The target is a RING-type domain-containing protein from rosids.

Target sequence: MDGPPGNDCCAICHGHFNIACQANCSHWFCGDCIMLVWHHGSVLQPCKCPLCRRQITLLVPGEASLRERNDPNVAEVLGKIERYNHLFGGNTSSLVQPDPHQKATAKTRTEL

Starting minibinder sequence: SPAEEELRRLARRMARQIERDPELSRAERERNIEVFRRYARGYGFSSEFIERVIREMEMAVRALERRRRRRQ

Folding the sequences together gives this model.
């Protein structure tokens, strides 16, 4: 199980990877950093990769993060990642819904 | 099993994402598939099952591409 490139840093915080995870597009982020990106947008939808803008439907923790899972801080971040994957990774579509208010108003919605 | 069906659902979502992204290179696609493989290995699926699911995903991409071309 690989980790992020040794000479690279997190594109979100610009620091060393902390509890690194890899998105389905292959880019690496700190677990907390990518969770903050998700929470900054609509949490009902997967977030997009800050580097390539592809939709993130899968986050995979790095090997070092998995080895450290007994640390409560690491376990907490891993739990957030697992919840993300549960919501967007292939579970039921009933847990991942379009924002019902993306459409303007209810009146505009009935026009469509 | 429920876990196997969940992995197949994830693979189908990836297939749709791959098909809808016109800028995705072959090399990028292979990297995305390797991330999926890492995920499945972490849940303890056998390499044989993982590769079967990947083949199903690749077939789904081709089917989606054919469906899109017919609408053009």
């Amino acid at each position: 199980m690989d980790g992020p490139p040794g000479n690279d840093c997190c594109a979100i915080c610009h620091g060393h990877f902390n509890i690194a995870c890899q998105a389905n597009c292959s880019h690496w982020f700190c677990g907390d950093c990518i969770m903050l990106v998700w929470h900054h947008g609509s949490v009902l939808q997967p977030c997009k990769c800050p580097l390539c803008r592809r939709q993130i439907t899968l986050l995979v923790p790095g090997e070092a993060s998995l080895r450290e899972r007994n640390d409560p801080n690491v376990a907490e971040v891993l739990g957030k990642i697992e919840r993300y994957n549960h919501l967007f990774g292939g579970n039921t579509s009933s847990l991942v819904q379009p924002d019902p208010h993306q459409k303007a108003t209810a009146k505009t919605r009935t026009e469509l | 099993s429920p876990a196997e069906e969940e992995l197949r659902r994830l693979a189908r979502r990836m297939a749709r994402q791959i098909e809808r992204d016109p800028e995705l290179s072959r090399a990028e696609r292979e990297r995305n598939i390797e991330v999926f493989r890492r995920y499945a290995r972490g849940y303890g699926f056998s390499s044989e099952f993982i590769e079967r699911v990947i083949r199903e995903m690749e077939m789904a991409v081709r089917a989606l591409e054919r469906r899109r071309r017919r609408r053009q």

All structures and binding outcomes described here are computational predictions, and none has been measured.

What happens when the binder's second helix receives E28Q, N32I and Y39R? The starting design, which serves as the initial template, has no reliable placement on the target, so the old residues have no assignable partners.

Computed binding goes down, and the template stays as it is. The candidate cannot be placed reliably either. It loses a negative charge, trades a polar amide for a hydrophobic branch and swaps an aromatic ring for a positive charge, but there are no contacts to show which change matters.

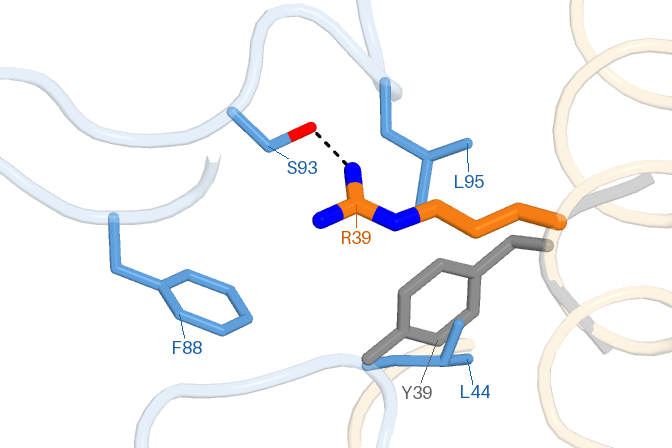
Y39R is shown near target L44, F88, S93 and L95, with the old binder overlaid on the new pose, the old side chain in gray, the new one in orange and target residues in blue. Only one of the repeated predictions is pictured each time, with dashes for its possible hydrogen bonds; a bond that most other predictions lack is treated as absent in the text.

How does R13L fare alone, replacing a first-helix arginine that likewise has no known partner on the target?

This candidate ranks lower than the template and is dropped. Leucine offers a compact hydrophobic surface in place of a long, charged side chain, yet the binder's position remains uncertain, leaving the result without a structural explanation.

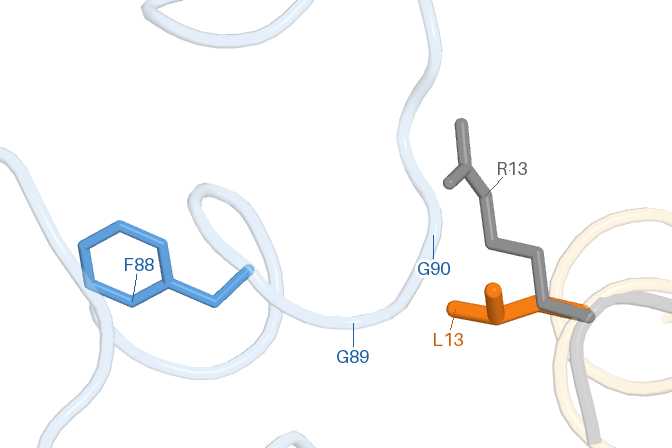
R13L appears with target F88, G89 and G90, with the old binder superimposed on the new pose.

What about E6R and Q17E, two replacements in the first helix of that same unplaced binder?

The candidate is predicted to bind more tightly and becomes the template. It now adopts a defined pose, in which binder R6 grazes target G90 and binder E17 lightly contacts target N24 and T57. Making one part of the helix more positive and another more negative may help orient it against the target, although the effects of the two replacements cannot be separated.

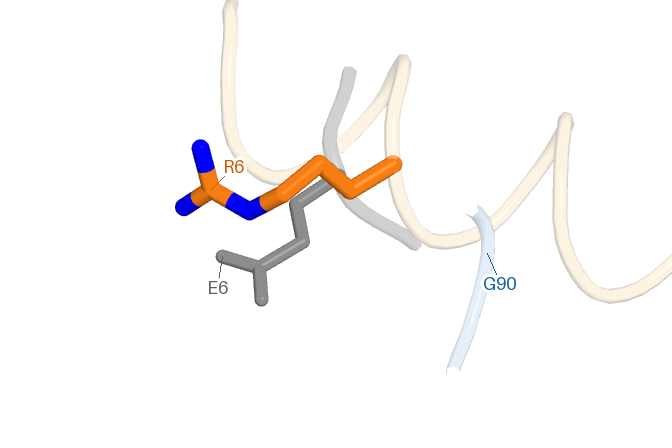
E6R is shown beside target G90.

What follows from pairing E17R with Y43I? In the template, binder E17 just reaches target N24 and T57, while Y43, in the second helix, brushes target E82.

Computed binding falls sharply, and neither replacement is kept. The binder no longer has a dependable pose. Position 17 lies near target R54, so an arginine there could bring like charges together, though losing the aromatic ring at position 43 may also contribute.

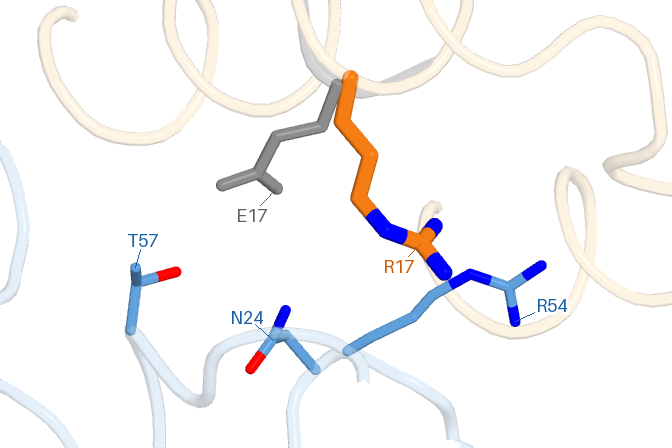
E17R is drawn with target N24, R54 and T57, with the candidate overlaid on the template's pose.

How does the second helix respond to E28R and F36L, given that binder E28 makes glancing contact with target R54, and binder F36 with target L58?

The candidate scores far below the template, which is retained. Its placement becomes too uncertain to assign new contacts. Reversing the charge at position 28 plausibly turns attraction to target R54 into repulsion. The smaller leucine at position 36 might also loosen the packing around the helix.

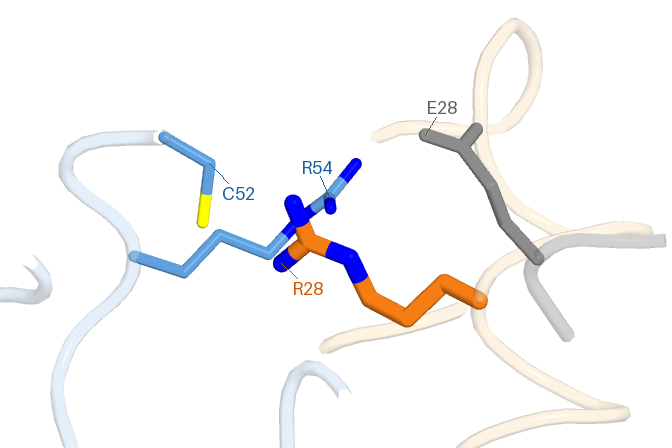
E28R is seen near target C52 and R54, with the candidate superimposed on the template's pose.

What does D21Y do in the loop between the binder's first two helices, where the aspartate forms a salt bridge with target R54?

Computed binding rises by a large margin, and this candidate becomes the template. Y21 packs against target R54, and the binder shifts its pose. Binder E17 takes over the salt bridge to that arginine, binder L24 also settles against it, and binder N32 gains a hydrogen bond to the backbone of target N24. Arginine has both a charge and a broad surface for packing, and the new arrangement probably benefits from using both. The gain belongs to this single replacement, though it may come as much from the shift as from the ring itself.

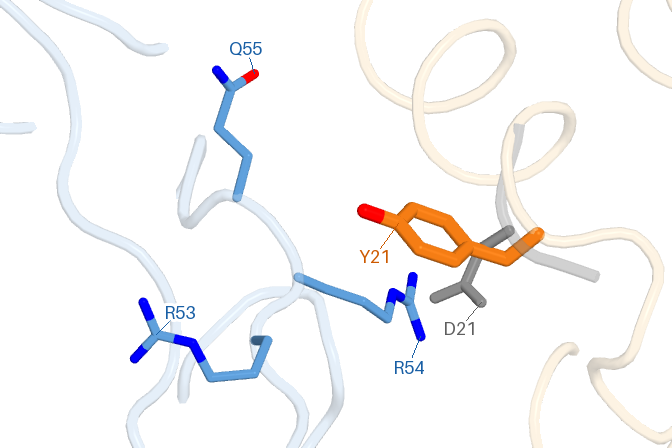
D21Y is shown with target R53, R54 and Q55, with the old binder laid over the new pose.

What if R6E, E17R and N32Y are made together? Binder R6 rests against target T92 and S94, and E17 pairs with target R54. Binder N32 hydrogen-bonds to target R54 and the backbone of target N24 and C25, while also packing against C25.

The candidate is expected to be a much weaker binder, so the template stands. No trustworthy pose remains. Arginine at position 17 cannot form the salt bridge, and a bulky tyrosine is unlikely to reproduce the close hydrogen bonding of asparagine. Either could account for the loss, as could the charge reversal at position 6.

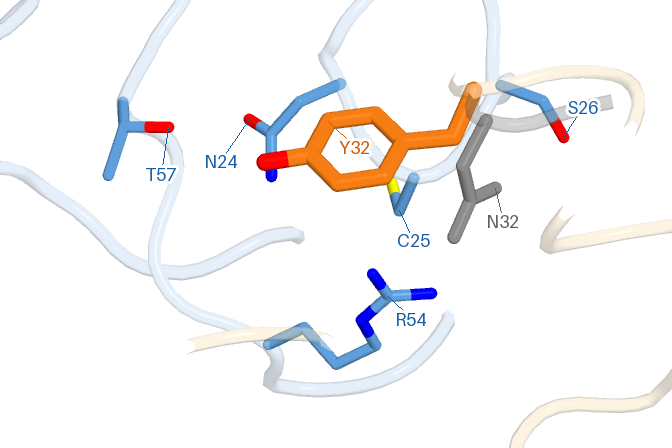
N32Y appears among target N24, C25, S26, R54 and T57, with the candidate placed on the template's pose.

How do M14Q, E17K and L24I work out? Binder M14, in the first helix, skims target N24, T57 and L58, while binder E17 and L24 meet target R54 through a salt bridge and packing, respectively.

This combination ranks far lower and is discarded. The binder again loses its defined placement. Lysine, like arginine before it, puts a positive charge where target R54 had an acidic partner. That is a consistent explanation, but the more polar residue at position 14 and the altered branching at position 24 could share responsibility.

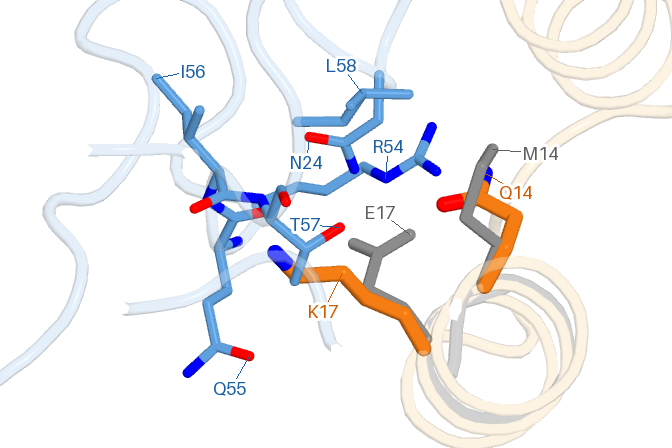
E17K and M14Q are shown with target N24, R54, Q55, I56, T57 and L58, with the candidate overlaid on the template's pose.

What is the effect of E28Q alone, at a second-helix position that now has no persistent contact with the target?

The candidate is predicted to bind more weakly, and the template keeps E28. Q28 finds no lasting partner either. Elsewhere, binder R9 gains packing against target G90 and binder R13 gains a hydrogen bond to target Q55, so the contacts do not explain the decline. Glutamine is close to glutamate in size but neutral, which suggests that the charge is useful even without direct contact.

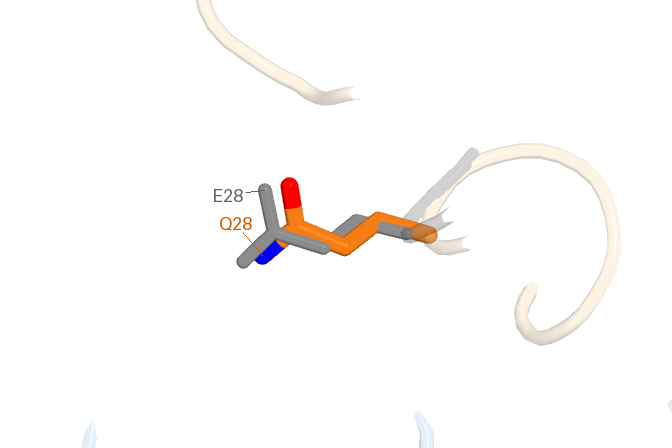
E28Q is shown with no target residue close enough to be drawn.

What comes of the larger aromatic side chains in L24F and Y43W? Binder L24 lies against target R54, and binder Y43 against target L112.

Computed binding drops steeply, and the template is unchanged. The candidate's pose is too doubtful to say what either new ring touches. Phenylalanine may crowd the arrangement around target R54, or tryptophan may fit poorly at its place in the second helix.

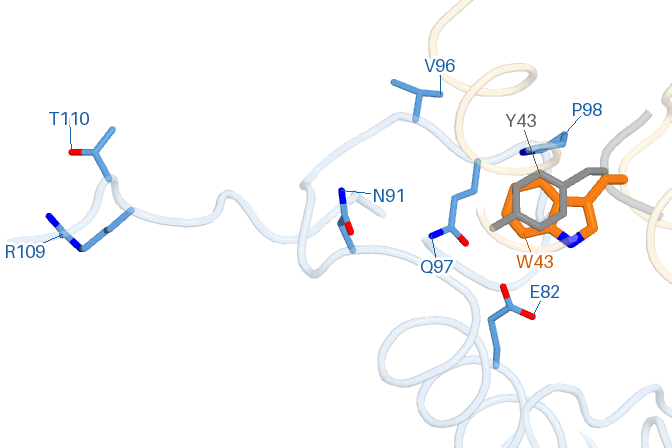
Y43W is drawn with target E82, N91, V96, Q97, P98, R109 and T110.

Where do R13L, E17D and V35M leave the design? Binder R13 hydrogen-bonds to the backbone of target F88, E17 forms its salt bridge with target R54, and V35, in the second helix, nestles against target Q22, N24, S26 and V60.

The candidate scores well below the template, a large loss, and is set aside. It has no reliable docking position. Aspartate preserves the charge at position 17 but may be too short for the same salt bridge, while methionine may be too long for the space that valine fills. The contribution of R13L cannot be separated from these.

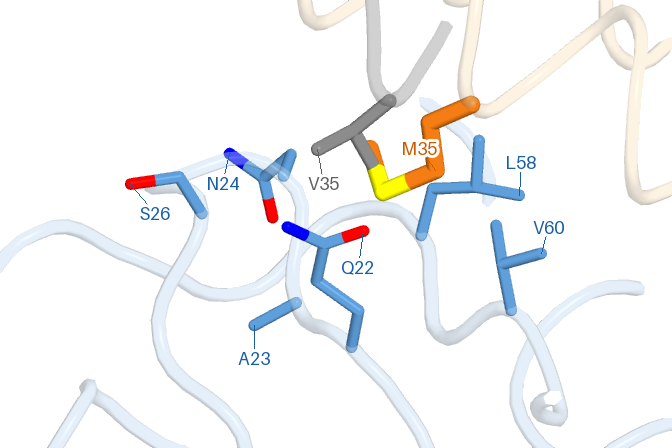
V35M is shown among target Q22, A23, N24, S26, L58 and V60.

And how does R13L fare alongside R29Q and G42L? Binder R13 has its hydrogen bond to the backbone of target F88. In the second helix, R29 has no regular target partner and G42 only grazes target L112.

This candidate is expected to be a stronger binder, and all three replacements enter the template. L13 packs against target T57 and G89, L42 packs against target L66, and Q29 remains without a steady partner. Binder R9 and E17 gain packing against target G90 and R54, respectively, and binder R31 gains a backbone hydrogen bond to target S26, while binder R38 loses its salt bridge with target D2. Added nonpolar contact from the leucines is a plausible reason for the gain. However, R13L alone lowered the starting design's rank, so any benefit from it seems to depend on the pose or on accompanying replacements.

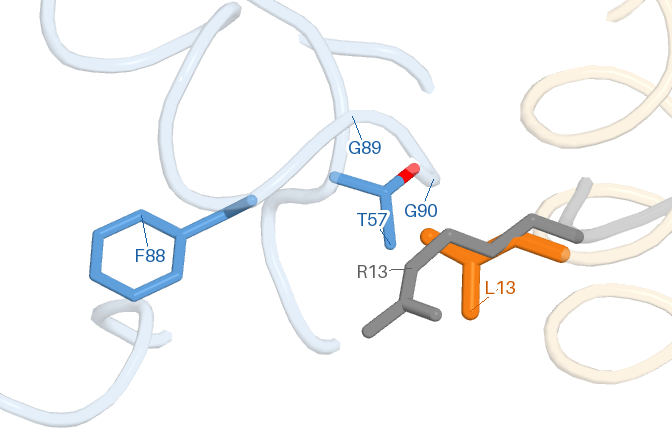
R13L is seen beside target T57, F88, G89 and G90.

What changes with Y21I, which replaces the binder's loop tyrosine lying against target R54?

Computed binding goes down, so Y21 stays. Isoleucine still packs against target R54, but binder E17 loses its packing there, and binder L13 loses its packing with target T57 and G89. New hydrogen bonds, from the backbone of binder N32 to target S26 and from binder Y43 to target N85, apparently do not compensate. A flat aromatic ring probably suits the arginine better than a branched aliphatic group and may help position the first helix.

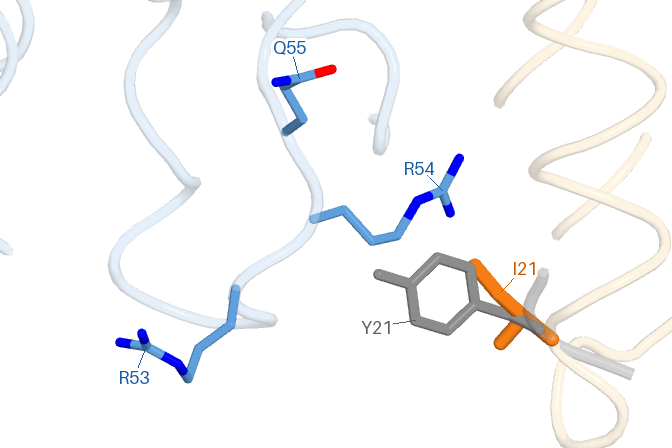
Y21I appears next to target R53, R54 and Q55.

How does R70A affect the design, given that this arginine in the binder's third helix makes no sustained target contact?

The candidate ranks about level with the template, and the replacement is not carried forward. Alanine has no sustained contact either, suggesting that the long side chain and its charge contribute little to predicted binding here.

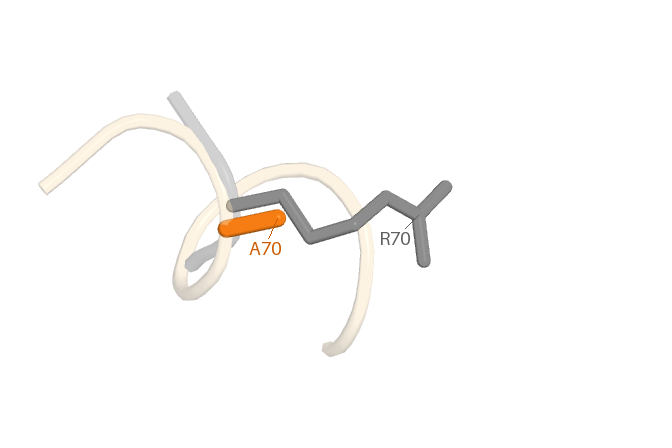
R70A is shown without target residues, as none lies close enough to be drawn.

What results from combining E28Q in the second helix with M59R and E65A in the third, when none of the old residues consistently touches the target?

The candidate is predicted to bind far more weakly and is not kept. The new residues also lack steady target contacts, but the interface changes elsewhere. Binder R38 regains its salt bridge with target D2, while binder R31 and N32 lose their hydrogen bonds to target S26, and N32 loses its packing against target N24. Each replacement makes the binder's net charge more positive, which might disturb its approach to the region around target R54.

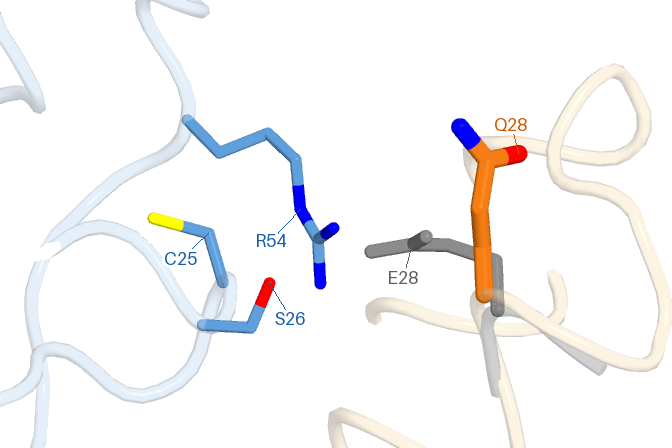
E28Q is drawn near target C25, S26 and R54.

What does E28Q do by itself in the present template, where the glutamate still has no stable target partner?

It ranks far lower, and E28 is retained. Q28 makes no steady contact, and although binder L10 gains packing against target G90, other contacts disappear: binder L13 with target G89, binder L24 with target R54, and the backbone hydrogen bond from binder R31 to target S26. This replacement is therefore enough for a large predicted loss without any change to the third helix. Longer-range attraction to target R54, or stabilization of the binder's own helix, could explain the value of the charge, but direct contacts establish neither.

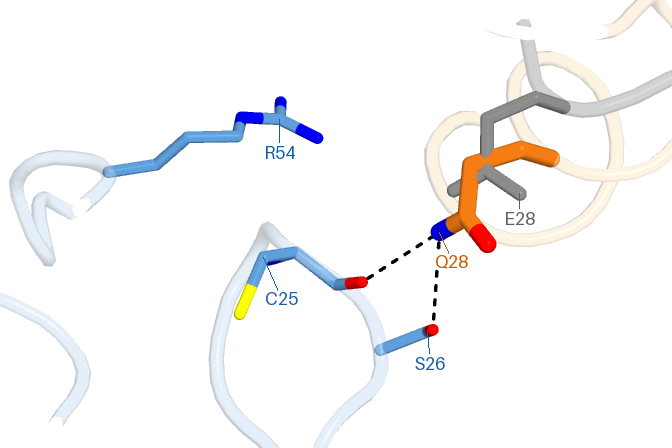
E28Q is shown with target C25, S26 and R54, with the old binder overlaid on the new pose.

The best design overall carries E6R, R13L, Q17E, D21Y, R29Q and G42L. It ranks far above the starting design and has a confidently predicted interface.

Final sequence: SPAEERLRRLARLMAREIERYPELSRAEQERNIEVFRRYARLYGFSSEFIERVIREMEMAVRALERRRRRRQ

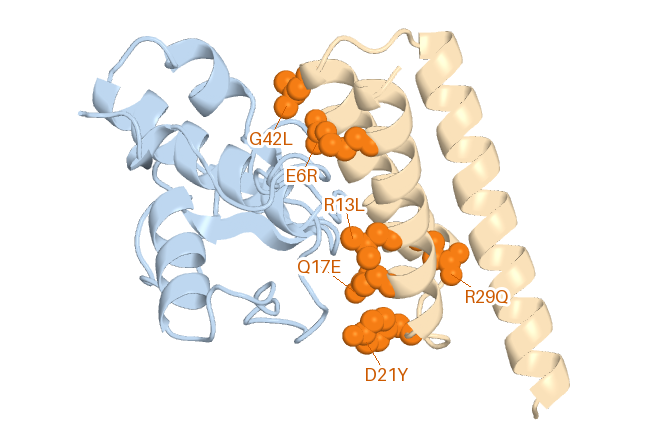
The whole final complex is shown with the target in pale blue, the binder in pale orange and the side chains that differ from the start as orange spheres.

What, then, does this target want from a binder?

The predictions favor surrounding target R54 with complementary side chains: glutamate at binder position 17 for a salt bridge, tyrosine at 21 and leucine at 24 for packing, and asparagine at 32 for hydrogen bonding. That asparagine also bonds to target S26 and the backbone of target N24 and C25. Single replacements give the clearest support to the aromatic Y21 and to the negative charge of binder E28, which matters despite having no steady target contact.

Around this center, the favored design lays hydrophobic side chains along the target. In its first helix, L10 and L13 together cover target T57, L58 and G89, with R6 and R9 reaching target N91 and G90. In its second, the compact V35 fits against target Q22, N24 and V60, Y39 meets target L58 and V60, and L42 meets target L66. Binder R38 adds hydrogen bonds to target Q22 and the backbone of target M1 and P61.

The predictions disfavor neutralizing binder position 28 or exchanging the ring at 21 for isoleucine. With less certainty, because these replacements come only in combinations, they also argue against a positive charge at 17 or 28, a shorter acid at 17, and bulkier side chains at 24, 32 or 35.